The target is a small DUF2922 domain-containing protein from Clostridium. Its binding site combines a largely hydrophobic helix face with a neighbouring strand and loops that carry several charged side chains. The binder is an antibody Fv, made of a heavy-chain and a light-chain variable domain.

Target sequence: MIERTARMAFKDVAGKKTNLTIKDVKQDVLDADISALMNSVITNKLLQTESGDLIEMLEAHVITKETKKVDL

Starting design: VH: EVQLVQSGAEVKKPGASVKVSCKASGYSILFHDHHWVRQAPGQGLEWIGYIFPFFPITTYRRKFQGRVTMTADTSTSTVYMELSSLRSEDTAVYYCARLPGIRLLGLNRAYWGQGTLVTVSS VL: DVQVTQSPSSLSASVGDRVTITCRSSQSYKEFNGNYLLSWYLHKPGKAPQLLIYEASKRASGVPDRFSGSGSGTDFTLTISSLQPEDFATYYCQQDDQGPITFGQGTKVEIK

Computed backbone of the complex, before any changes:
């Protein structure tokens, strides 16, 4: 079983790091797709923490986990 | 204010298809999971699947794979669920919802549509 | 698929009673960012489900403090410390682990 997750780190107006996590990301996701999502979040002010708007993109990772069931 | 408003009740014959709409307001649908959940008479809640519109990403419960299609139209802020090859056991109230369980900022709440009754009868 | 079993299936209680409902998963939940992705809902006929608890123990906005959630691993509990007239309903737990969501079969809380 393959699980693919995008984890995107932002900084809010208070300087606190916050992660946005998207499950079930497809194998063919592009770095540009992730960048576009992060830019849209910041530019359009579509998500906030308790401290306010997200103001800076810090980093992003696509994490792939493979789980193989072993027959016993 | 976040609201999810669903299309009206439908009556279908076995073998037909139904497409239920869920119009969202108060947020951008691009950055949220939209789940579909049904409840048949006298039964519990049953998850069907979800759509995350940005890419998009769809994930369906195995029993519905091949019969369900979820789509989104960002220009009308609407998500859709289409269920084909209807059977009498598909009679249920169908809900669209934003549920906790995805780590998007501000997702500490659930929002549910009012439900759409789909009746499948001869 | 992860199976989630609620206990009991139904119960009778009086206003003021302490009510405990359990939810057991067939597999240990995968923590995401150190959180269990388990939620509790209240559902009344003709109404949409209402979120009570998210991430196993966090109370949703506007939910009275008589509702609390606890647990970890495979075993989770919803507690109503003092049952009120509006609390007679069916309760569902919901797990979310890497896509497939599973609801428990429900617990109907009836007036005694």
């Amino acid at each position: 079983m393959i699980e693919r997750t995008a984890r995107m780190a932002f900084k809010d107006v208070a300087g606190k790091k916050t992660n946005l996590t998207i499950k079930d990301v497809k194998q063919d996701v592009l770095d540009a797709d992730i960048s576009a999502l992060m830019n849209s979040v910041i530019t359009n002010k579509l998500l906030q923490t308790e401290s306010g708007d997200l103001i800076e993109m810090l980093e992003a990772h696509v994490i792939t986990k493979e789980t193989k069931k072993v027959d016993l | 204010e976040v609201q999810l408003v669903q299309s009206g009740a439908e009556v279908k014959k076995p073998g037909a298809s139904v497409k239920v709409s869920c119009k969202a307001s108060g947020y951008s649908i691009l950055f949220h999971d939209h789940h579909w959940v049904r409840q048949a008479p006298g039964q519990g809640l049953e998850w069907i699947g979800y759509i995350f519109p940005f890419f998009p990403i769809t994930t369906y419960r195995r029993k519905f794979q091949g019969r369900v299609t979820m789509t989104a139209d960002t220009s009308t802020s609407t998500v859709y669920m289409e269920l084909s090859s209807l059977r009498s056991e598909d009679t249920a109230v169908y809900y669209c919802a934003r549920l906790p369980g995805i780590r998007l900022l501000g997702l500490n709440r659930a929002y549910w549509g009012q439900g759409t009754l789909v009746t499948v009868s001869s | 698929d992860v199976q989630v079993t609620q206990s009991p299936s139904s119960l009778s209680a009086s206003v003021g009673d302490r009510v405990t409902i359990t939810c057991r998963s067939s597999q240990s939940y995968k923590e995401f960012n150190g959180n269990y992705l388990l939620s509790w809902y209240l559902h009344k006929p003709g109404k949409a489900p209402q979120l009570l608890i998210y991430e196993a123990s966090k109370r949703a906005s506007g939910v009275p403090d008589r509702f609390s959630g606890s647990g970890s691993g495979t075993d989770f509990t919803l507690t109503i410390s003092s049952l009120q007239p509006e609390d007679f309903a069916t309760y569902y737990c919901q797990q979310d682990d890497q896509g497939p969501i599973t609801f428990g079969q429900g617990t109907k809380v009836e007036i005694k």

Residues are numbered sequentially along each chain, not by an antibody scheme. Every structure and outcome here comes from computation, with nothing measured in a lab. Each variant is made from the working design, meaning the best so far, and compared with it.

What happens if heavy-chain Tyr50 becomes His? The tyrosine lies against target Asp24 and hydrogen bonds to it. The variant scores level with the starting design and is not kept. Histidine preserves the hydrogen bond, while the pose shifts and the backbone of light-chain Gly99 gains one to target Glu3. Either polar ring seems an adequate partner for the aspartate.

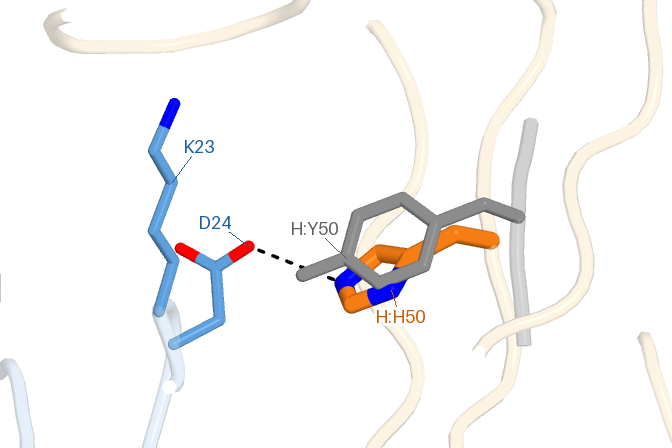
Heavy-chain Tyr50 to His, with the old side chain in gray, the new one in orange, and target Lys23 and Asp24 in blue. In every panel, a dashed line is a polar contact in that particular model; the text goes by what most predictions agree on, which may be fewer bonds.

How does heavy-chain Phe55 to Glu fare? The phenyl ring sits among target Val29, Asp33, Ile34 and Leu37, where a loop meets the helix. This substitution is expected to reduce affinity sharply. The antibody can no longer be placed reliably, probably because a negative charge suits neither the hydrophobic patch nor the aspartate beside it.

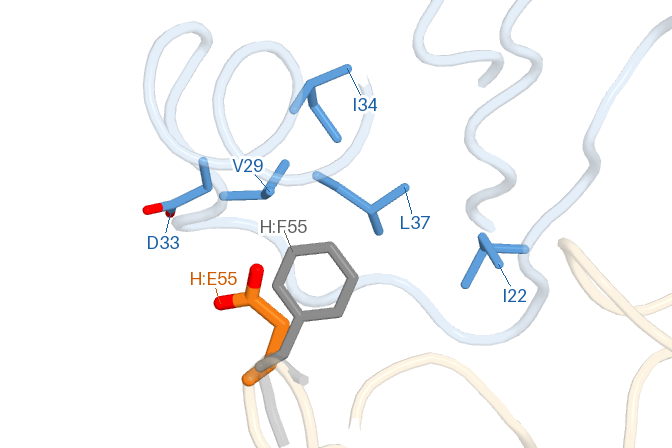
Heavy-chain Phe55 to Glu, overlaid on the earlier pose, with target Ile22, Val29, Asp33, Ile34 and Leu37.

What about heavy-chain Leu104 to Met? This CDR-H3 leucine rests on Leu20 in the target's strand. The variant scores below the working design. Its pose is too uncertain to read contacts from, but a longer, more flexible side chain may fit less snugly than branched leucine.

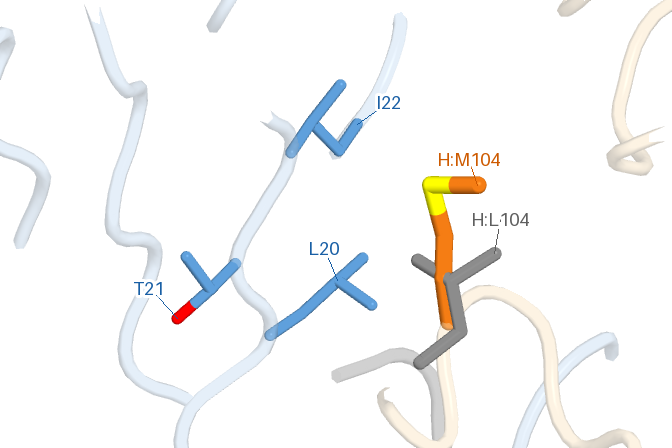
Heavy-chain Leu104 to Met, beside target Leu20, Thr21 and Ile22.

What does heavy-chain Phe54 to Met do? The ring, part of CDR-H2, covers Ala36 and Leu37 on the target's helix. The variant scores far below the working design, and no dependable pose emerges. Methionine is still hydrophobic, so the trouble may lie in its shape or flexibility.

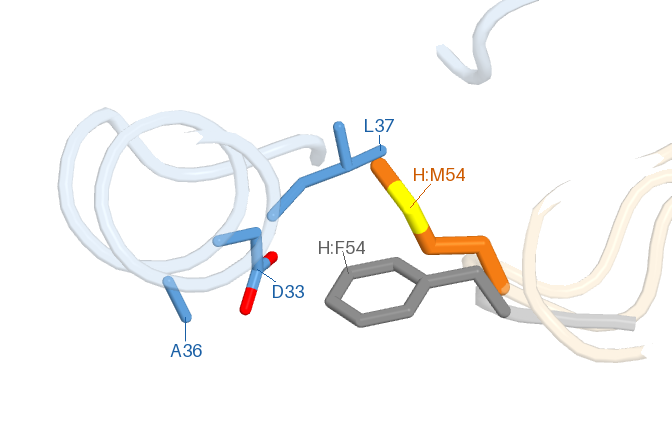
Heavy-chain Phe54 to Met, overlaid on the earlier pose, with target Asp33, Ala36 and Leu37.

How does the interface respond to heavy-chain Ile57 to Lys? The isoleucine leans on the target loop at Asp24 and Val25. Predicted affinity falls steeply, and the binding geometry becomes unclear. Although lysine could in principle pair with the aspartate, compact hydrophobic packing seems to matter more at this spot.

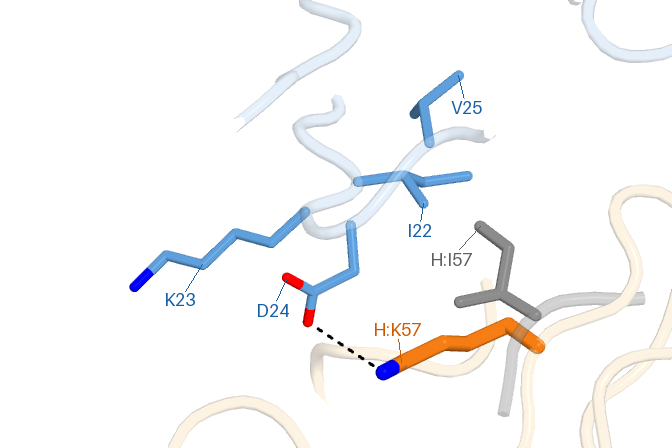
Heavy-chain Ile57 to Lys, near target Ile22, Lys23, Asp24 and Val25.

What if the substitution is heavy-chain Leu104 to Tyr? Again the contact at stake is with target Leu20. This variant scores far below the working design and has no trustworthy pose. Taken with the methionine result, that suggests a space matched to leucine, where a bulky ring with a polar tip is especially awkward.

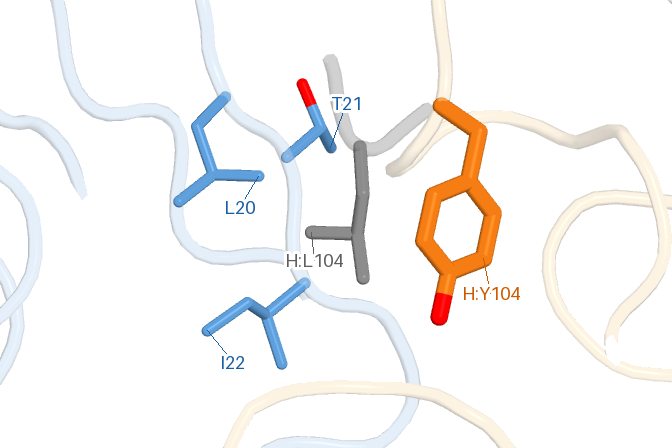
Heavy-chain Leu104 to Tyr, beside target Leu20, Thr21 and Ile22.

What comes of pairing heavy-chain Phe54 to Ile with heavy-chain Pro56 to Glu? The phenylalanine touches target Ala36 and Leu37, while the proline has no consistent partner. The pair scores above the working design, and both substitutions are carried forward.

The isoleucine holds on to target Leu37, and the glutamate just reaches target Lys26. Nearby, heavy-chain Phe31 trades target Leu46 for Ala36, heavy-chain His32 takes up that leucine, and heavy-chain Phe55 adds target Ile22. A branched side chain may settle against the helix better than methionine, and an acid near a lysine may help, but neither substitution can be credited alone.

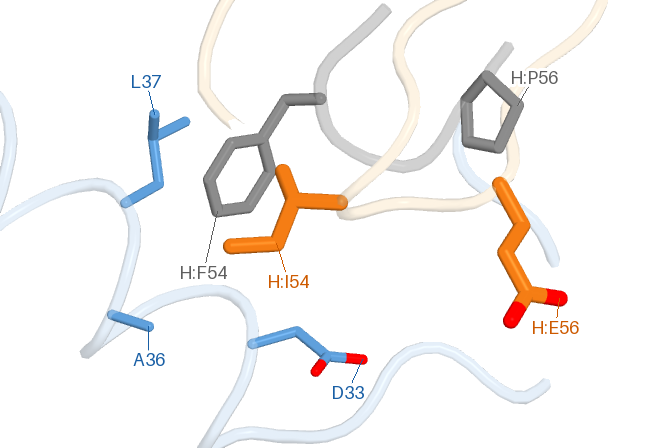
Heavy-chain Phe54 to Ile and Pro56 to Glu, with target Asp33, Ala36 and Leu37.

How do heavy-chain Phe31 to His and light-chain Asp97 to Ile fare together? The phenylalanine lies along target Ala36, Leu37 and Ser40, and the aspartate forms a salt bridge with target Lys23. The combination is expected to reduce affinity.

Histidine keeps the same helix contacts, but isoleucine finds no lasting partner, and light-chain Gln98 also lets go of target Lys23. Heavy-chain Phe55 exchanges target Asp33 and Ile34 for Ala6 and Val25. The lost salt bridge is a plausible cause, though a more polar ring on the helix could contribute.

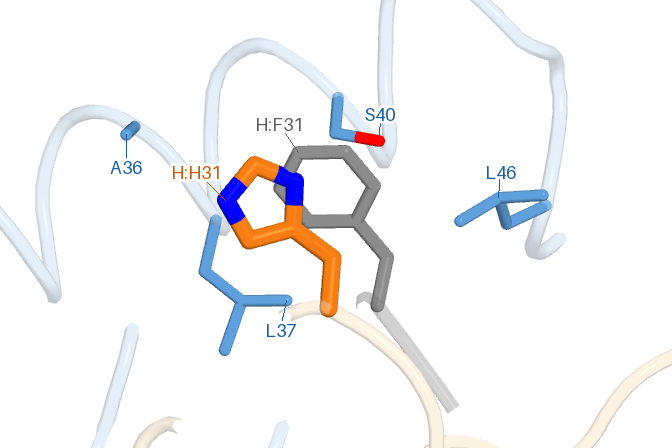
Heavy-chain Phe31 to His, with target Ala36, Leu37, Ser40 and Leu46.

What is the effect of heavy-chain Leu105 to Ile? The leucine only grazes target Leu46. Predicted affinity is about the same, so leucine stays. Isoleucine sits more fully against that residue, heavy-chain Leu107 meets target Leu47, and heavy-chain Glu56 settles against target Lys26. However, light-chain Lys58 loses its salt bridge to target Glu50, so the gains and the loss may cancel.

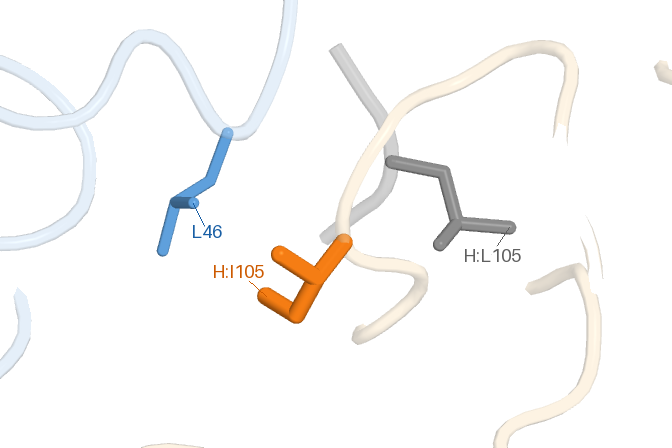
Heavy-chain Leu105 to Ile beside target Leu46, with the old binder overlaid on the new pose.

What happens with light-chain Phe32 to Tyr? This CDR-L1 ring lies over Thr18 and Asn19 on the target's strand. The variant roughly ties with the working design and is set aside. Tyrosine retains only the asparagine contact, while heavy-chain Phe55 and Glu56 gain packing against target Val25 and Lys26, respectively. The added hydroxyl appears to be tolerated without offering much.

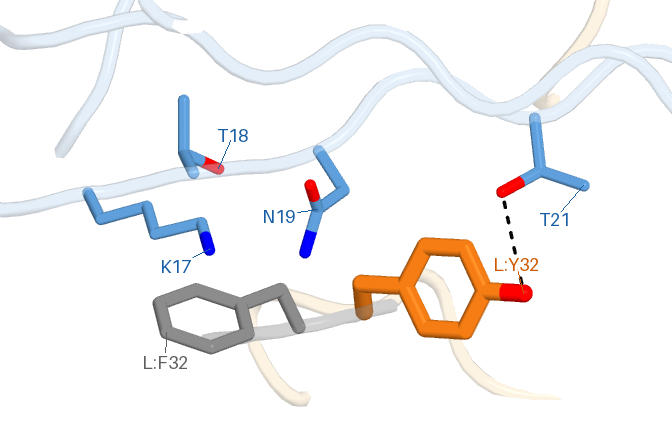
Light-chain Phe32 to Tyr, near target Lys17, Thr18, Asn19 and Thr21.

What about heavy-chain Phe52 to Gly along with heavy-chain Gly106 to Asp? The ring spans target Ile22 and Leu37, linking strand and helix, and the glycine shares a backbone-to-backbone hydrogen bond with target Leu46. The variant scores far below the working design, with no reliable placement on the target. Removing the ring probably leaves a cavity, and aspartate may crowd or bend CDR-H3. Either or both could be responsible.

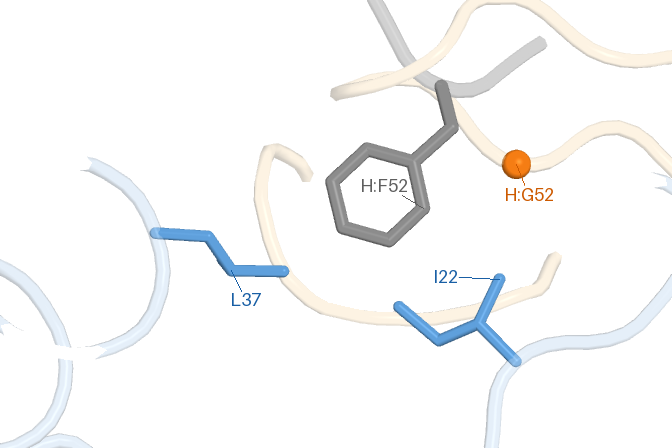
Heavy-chain Phe52 to Gly, with target Ile22 and Leu37.

How does light-chain Phe32 to Ile compare? The ring's partners are still target Thr18 and Asn19. Expected affinity is essentially unchanged, and phenylalanine remains. Isoleucine merely brushes those residues, which suggests that close aromatic packing here contributes little in this design.

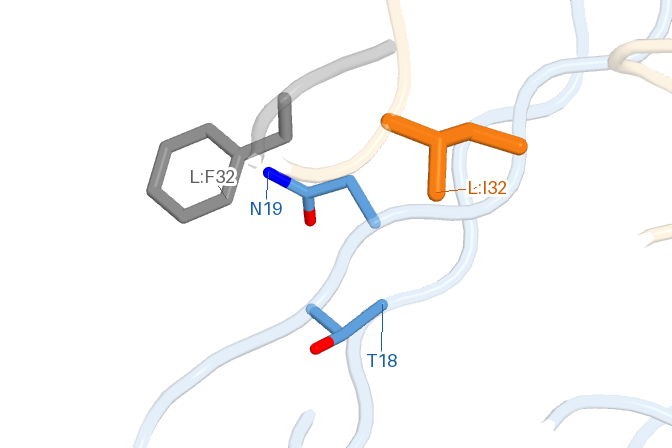
Light-chain Phe32 to Ile near target Thr18 and Asn19, with the old binder overlaid on the new pose.

What does light-chain Tyr29 to Val do? This CDR-L1 tyrosine makes no sustained contact with the target. The substitution is expected to enhance affinity and joins the working design.

Valine has no steady contact either, but its neighbours gain some. Light-chain Asn33 now hydrogen bonds to target Asn19, including its backbone, and light-chain Phe32 reaches target Arg7. Meanwhile, the salt bridge from light-chain Lys58 to target Glu50 disappears. The benefit looks indirect: a smaller residue may let the loop sit better against the strand.

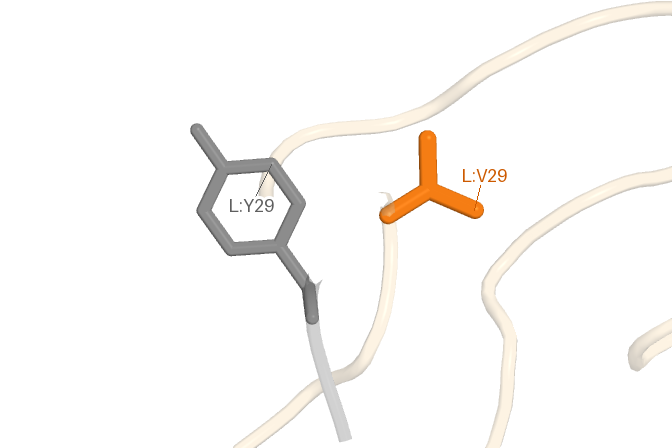
Light-chain Tyr29 to Val, with no target residue near enough to be drawn.

What follows from heavy-chain Thr59 to Lys? In the working design, the threonine makes only glancing contact with target Asp24. The variant scores above that design and replaces it. Lysine forms a salt bridge with the aspartate, and the one between light-chain Lys58 and target Glu50 returns. Its reach and positive charge probably explain the gain, and unlike lysine at heavy-chain position 57, it displaces no hydrophobic packing.

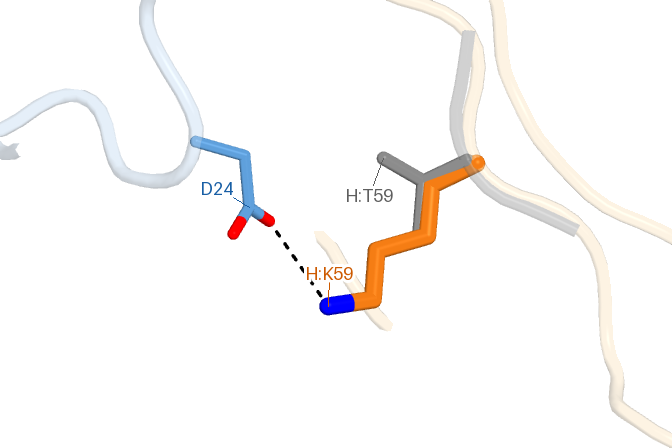
Heavy-chain Thr59 to Lys, with target Asp24.

How does heavy-chain Arg103 to Asn turn out? The arginine skims target Leu46 and Leu47. The variant scores about even with the working design and is not adopted. Asparagine lightly touches the target strand from Leu20 through Lys23, and light-chain Asp97 loses its salt bridge to target Lys23. Neither side chain seems to anchor the interface, and that bridge can apparently be spared in this setting.

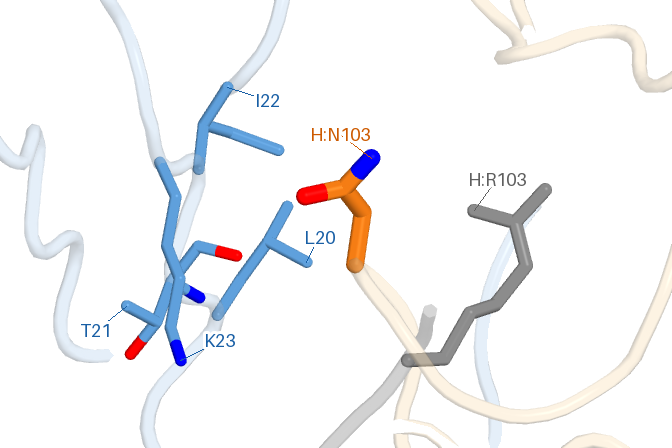
Heavy-chain Arg103 to Asn near target Leu20, Thr21, Ile22 and Lys23, with the old binder overlaid on the new pose.

What if heavy-chain Ile54 to His is combined with light-chain Gln98 to Gly? The isoleucine now rests against target Asp33, and the glutamine against target Thr21 and Lys23. The variant scores below the working design.

Histidine hydrogen bonds to the backbone of target Asp33, while glycine keeps only a faint touch on target Lys23. Heavy-chain Tyr50 gains a hydrogen bond to target Asp24, heavy-chain Leu105 meets target Leu47, and light-chain Phe32 swaps target Arg7 for Thr18. Heavy-chain His32 and Phe55 lose target Leu46 and Val25, respectively. Lost packing may outweigh the new hydrogen bonds, but the two substitutions cannot be separated.

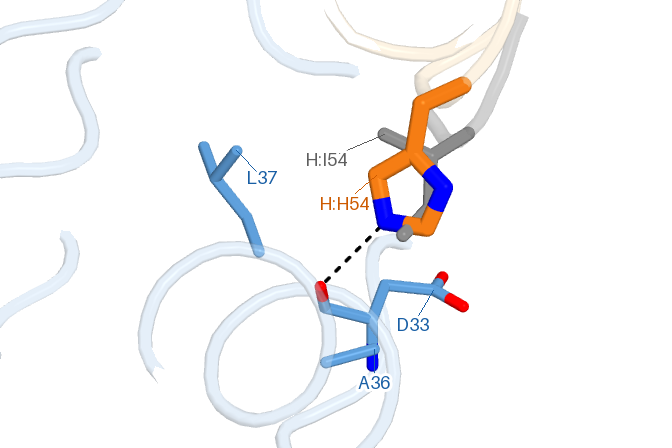
Heavy-chain Ile54 to His, with target Asp33, Ala36 and Leu37.

What is the result of light-chain Phe32 to Arg? The ring currently contacts target Arg7 and Asn19. The substitution is expected to reduce affinity. Arginine scarcely reaches target Asn19 and Leu47, and light-chain Asn33 loses both its packing and its hydrogen bonds with target Asn19. Since tyrosine and isoleucine are tolerated in an earlier working design, the likely problem is a positive charge near target Arg7.

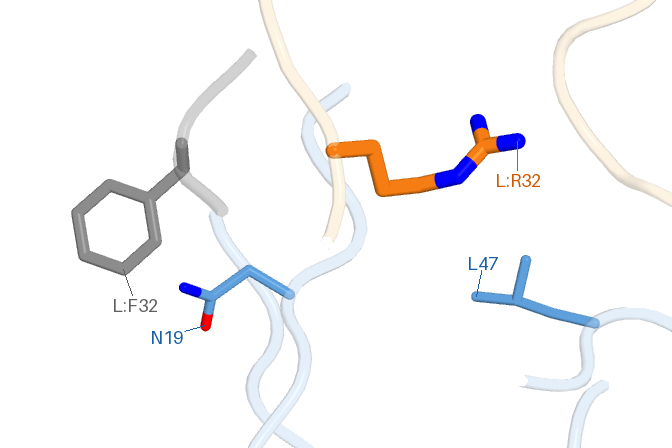
Light-chain Phe32 to Arg near target Asn19 and Leu47, with the old binder overlaid on the new pose.

The best design overall carries heavy-chain Phe54 to Ile, Pro56 to Glu and Thr59 to Lys, plus light-chain Tyr29 to Val. It scores far above the start, and its interface is predicted with confidence.

Final design: VH: EVQLVQSGAEVKKPGASVKVSCKASGYSILFHDHHWVRQAPGQGLEWIGYIFPIFEITKYRRKFQGRVTMTADTSTSTVYMELSSLRSEDTAVYYCARLPGIRLLGLNRAYWGQGTLVTVSS VL: DVQVTQSPSSLSASVGDRVTITCRSSQSVKEFNGNYLLSWYLHKPGKAPQLLIYEASKRASGVPDRFSGSGSGTDFTLTISSLQPEDFATYYCQQDDQGPITFGQGTKVEIK

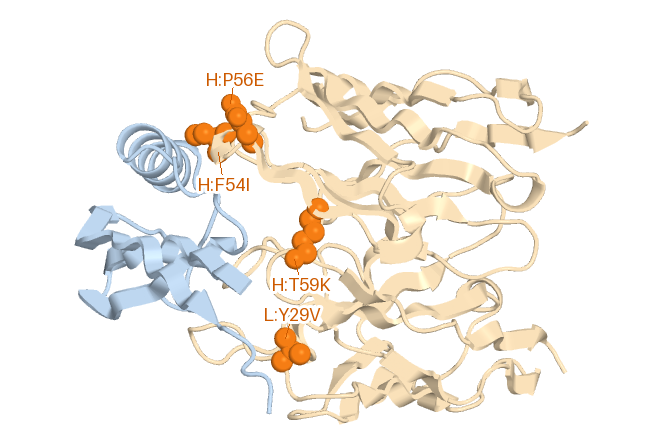
The whole final complex, with the target in pale blue, the binder in pale orange, and side chains that differ from the start as orange spheres.

Against this target, the predictions favor a hydrophobic centre supplied by the heavy chain. Heavy-chain Phe31, Phe52 and Phe55 gather around target Leu37, with the latter two extending to target Ile22. Branched side chains complete the patch: heavy-chain Ile54 on the helix, heavy-chain Ile57 on target Val25, and heavy-chain Leu104 on target Leu20.

Around that centre, they favor complementary charges. Heavy-chain Lys59 with target Asp24 is the best-supported pair, joined by heavy-chain Glu56 with target Lys26, light-chain Asp97 with target Lys23, and light-chain Lys58 with target Glu50. Along the strand, light-chain Asn33 supplies hydrogen bonds, apparently helped by the small light-chain Val29, and light-chain Gln98 adds packing. Light-chain position 32 accepts several large, uncharged side chains.

The changes to avoid, as modelled, are glutamate at heavy-chain position 55, lysine at 57, methionine at 54 or 104, and tyrosine at 104, along with arginine at light-chain position 32. Paired substitutions also argue, less directly, for keeping heavy-chain Phe31, Phe52 and Gly106 and light-chain Asp97 and Gln98.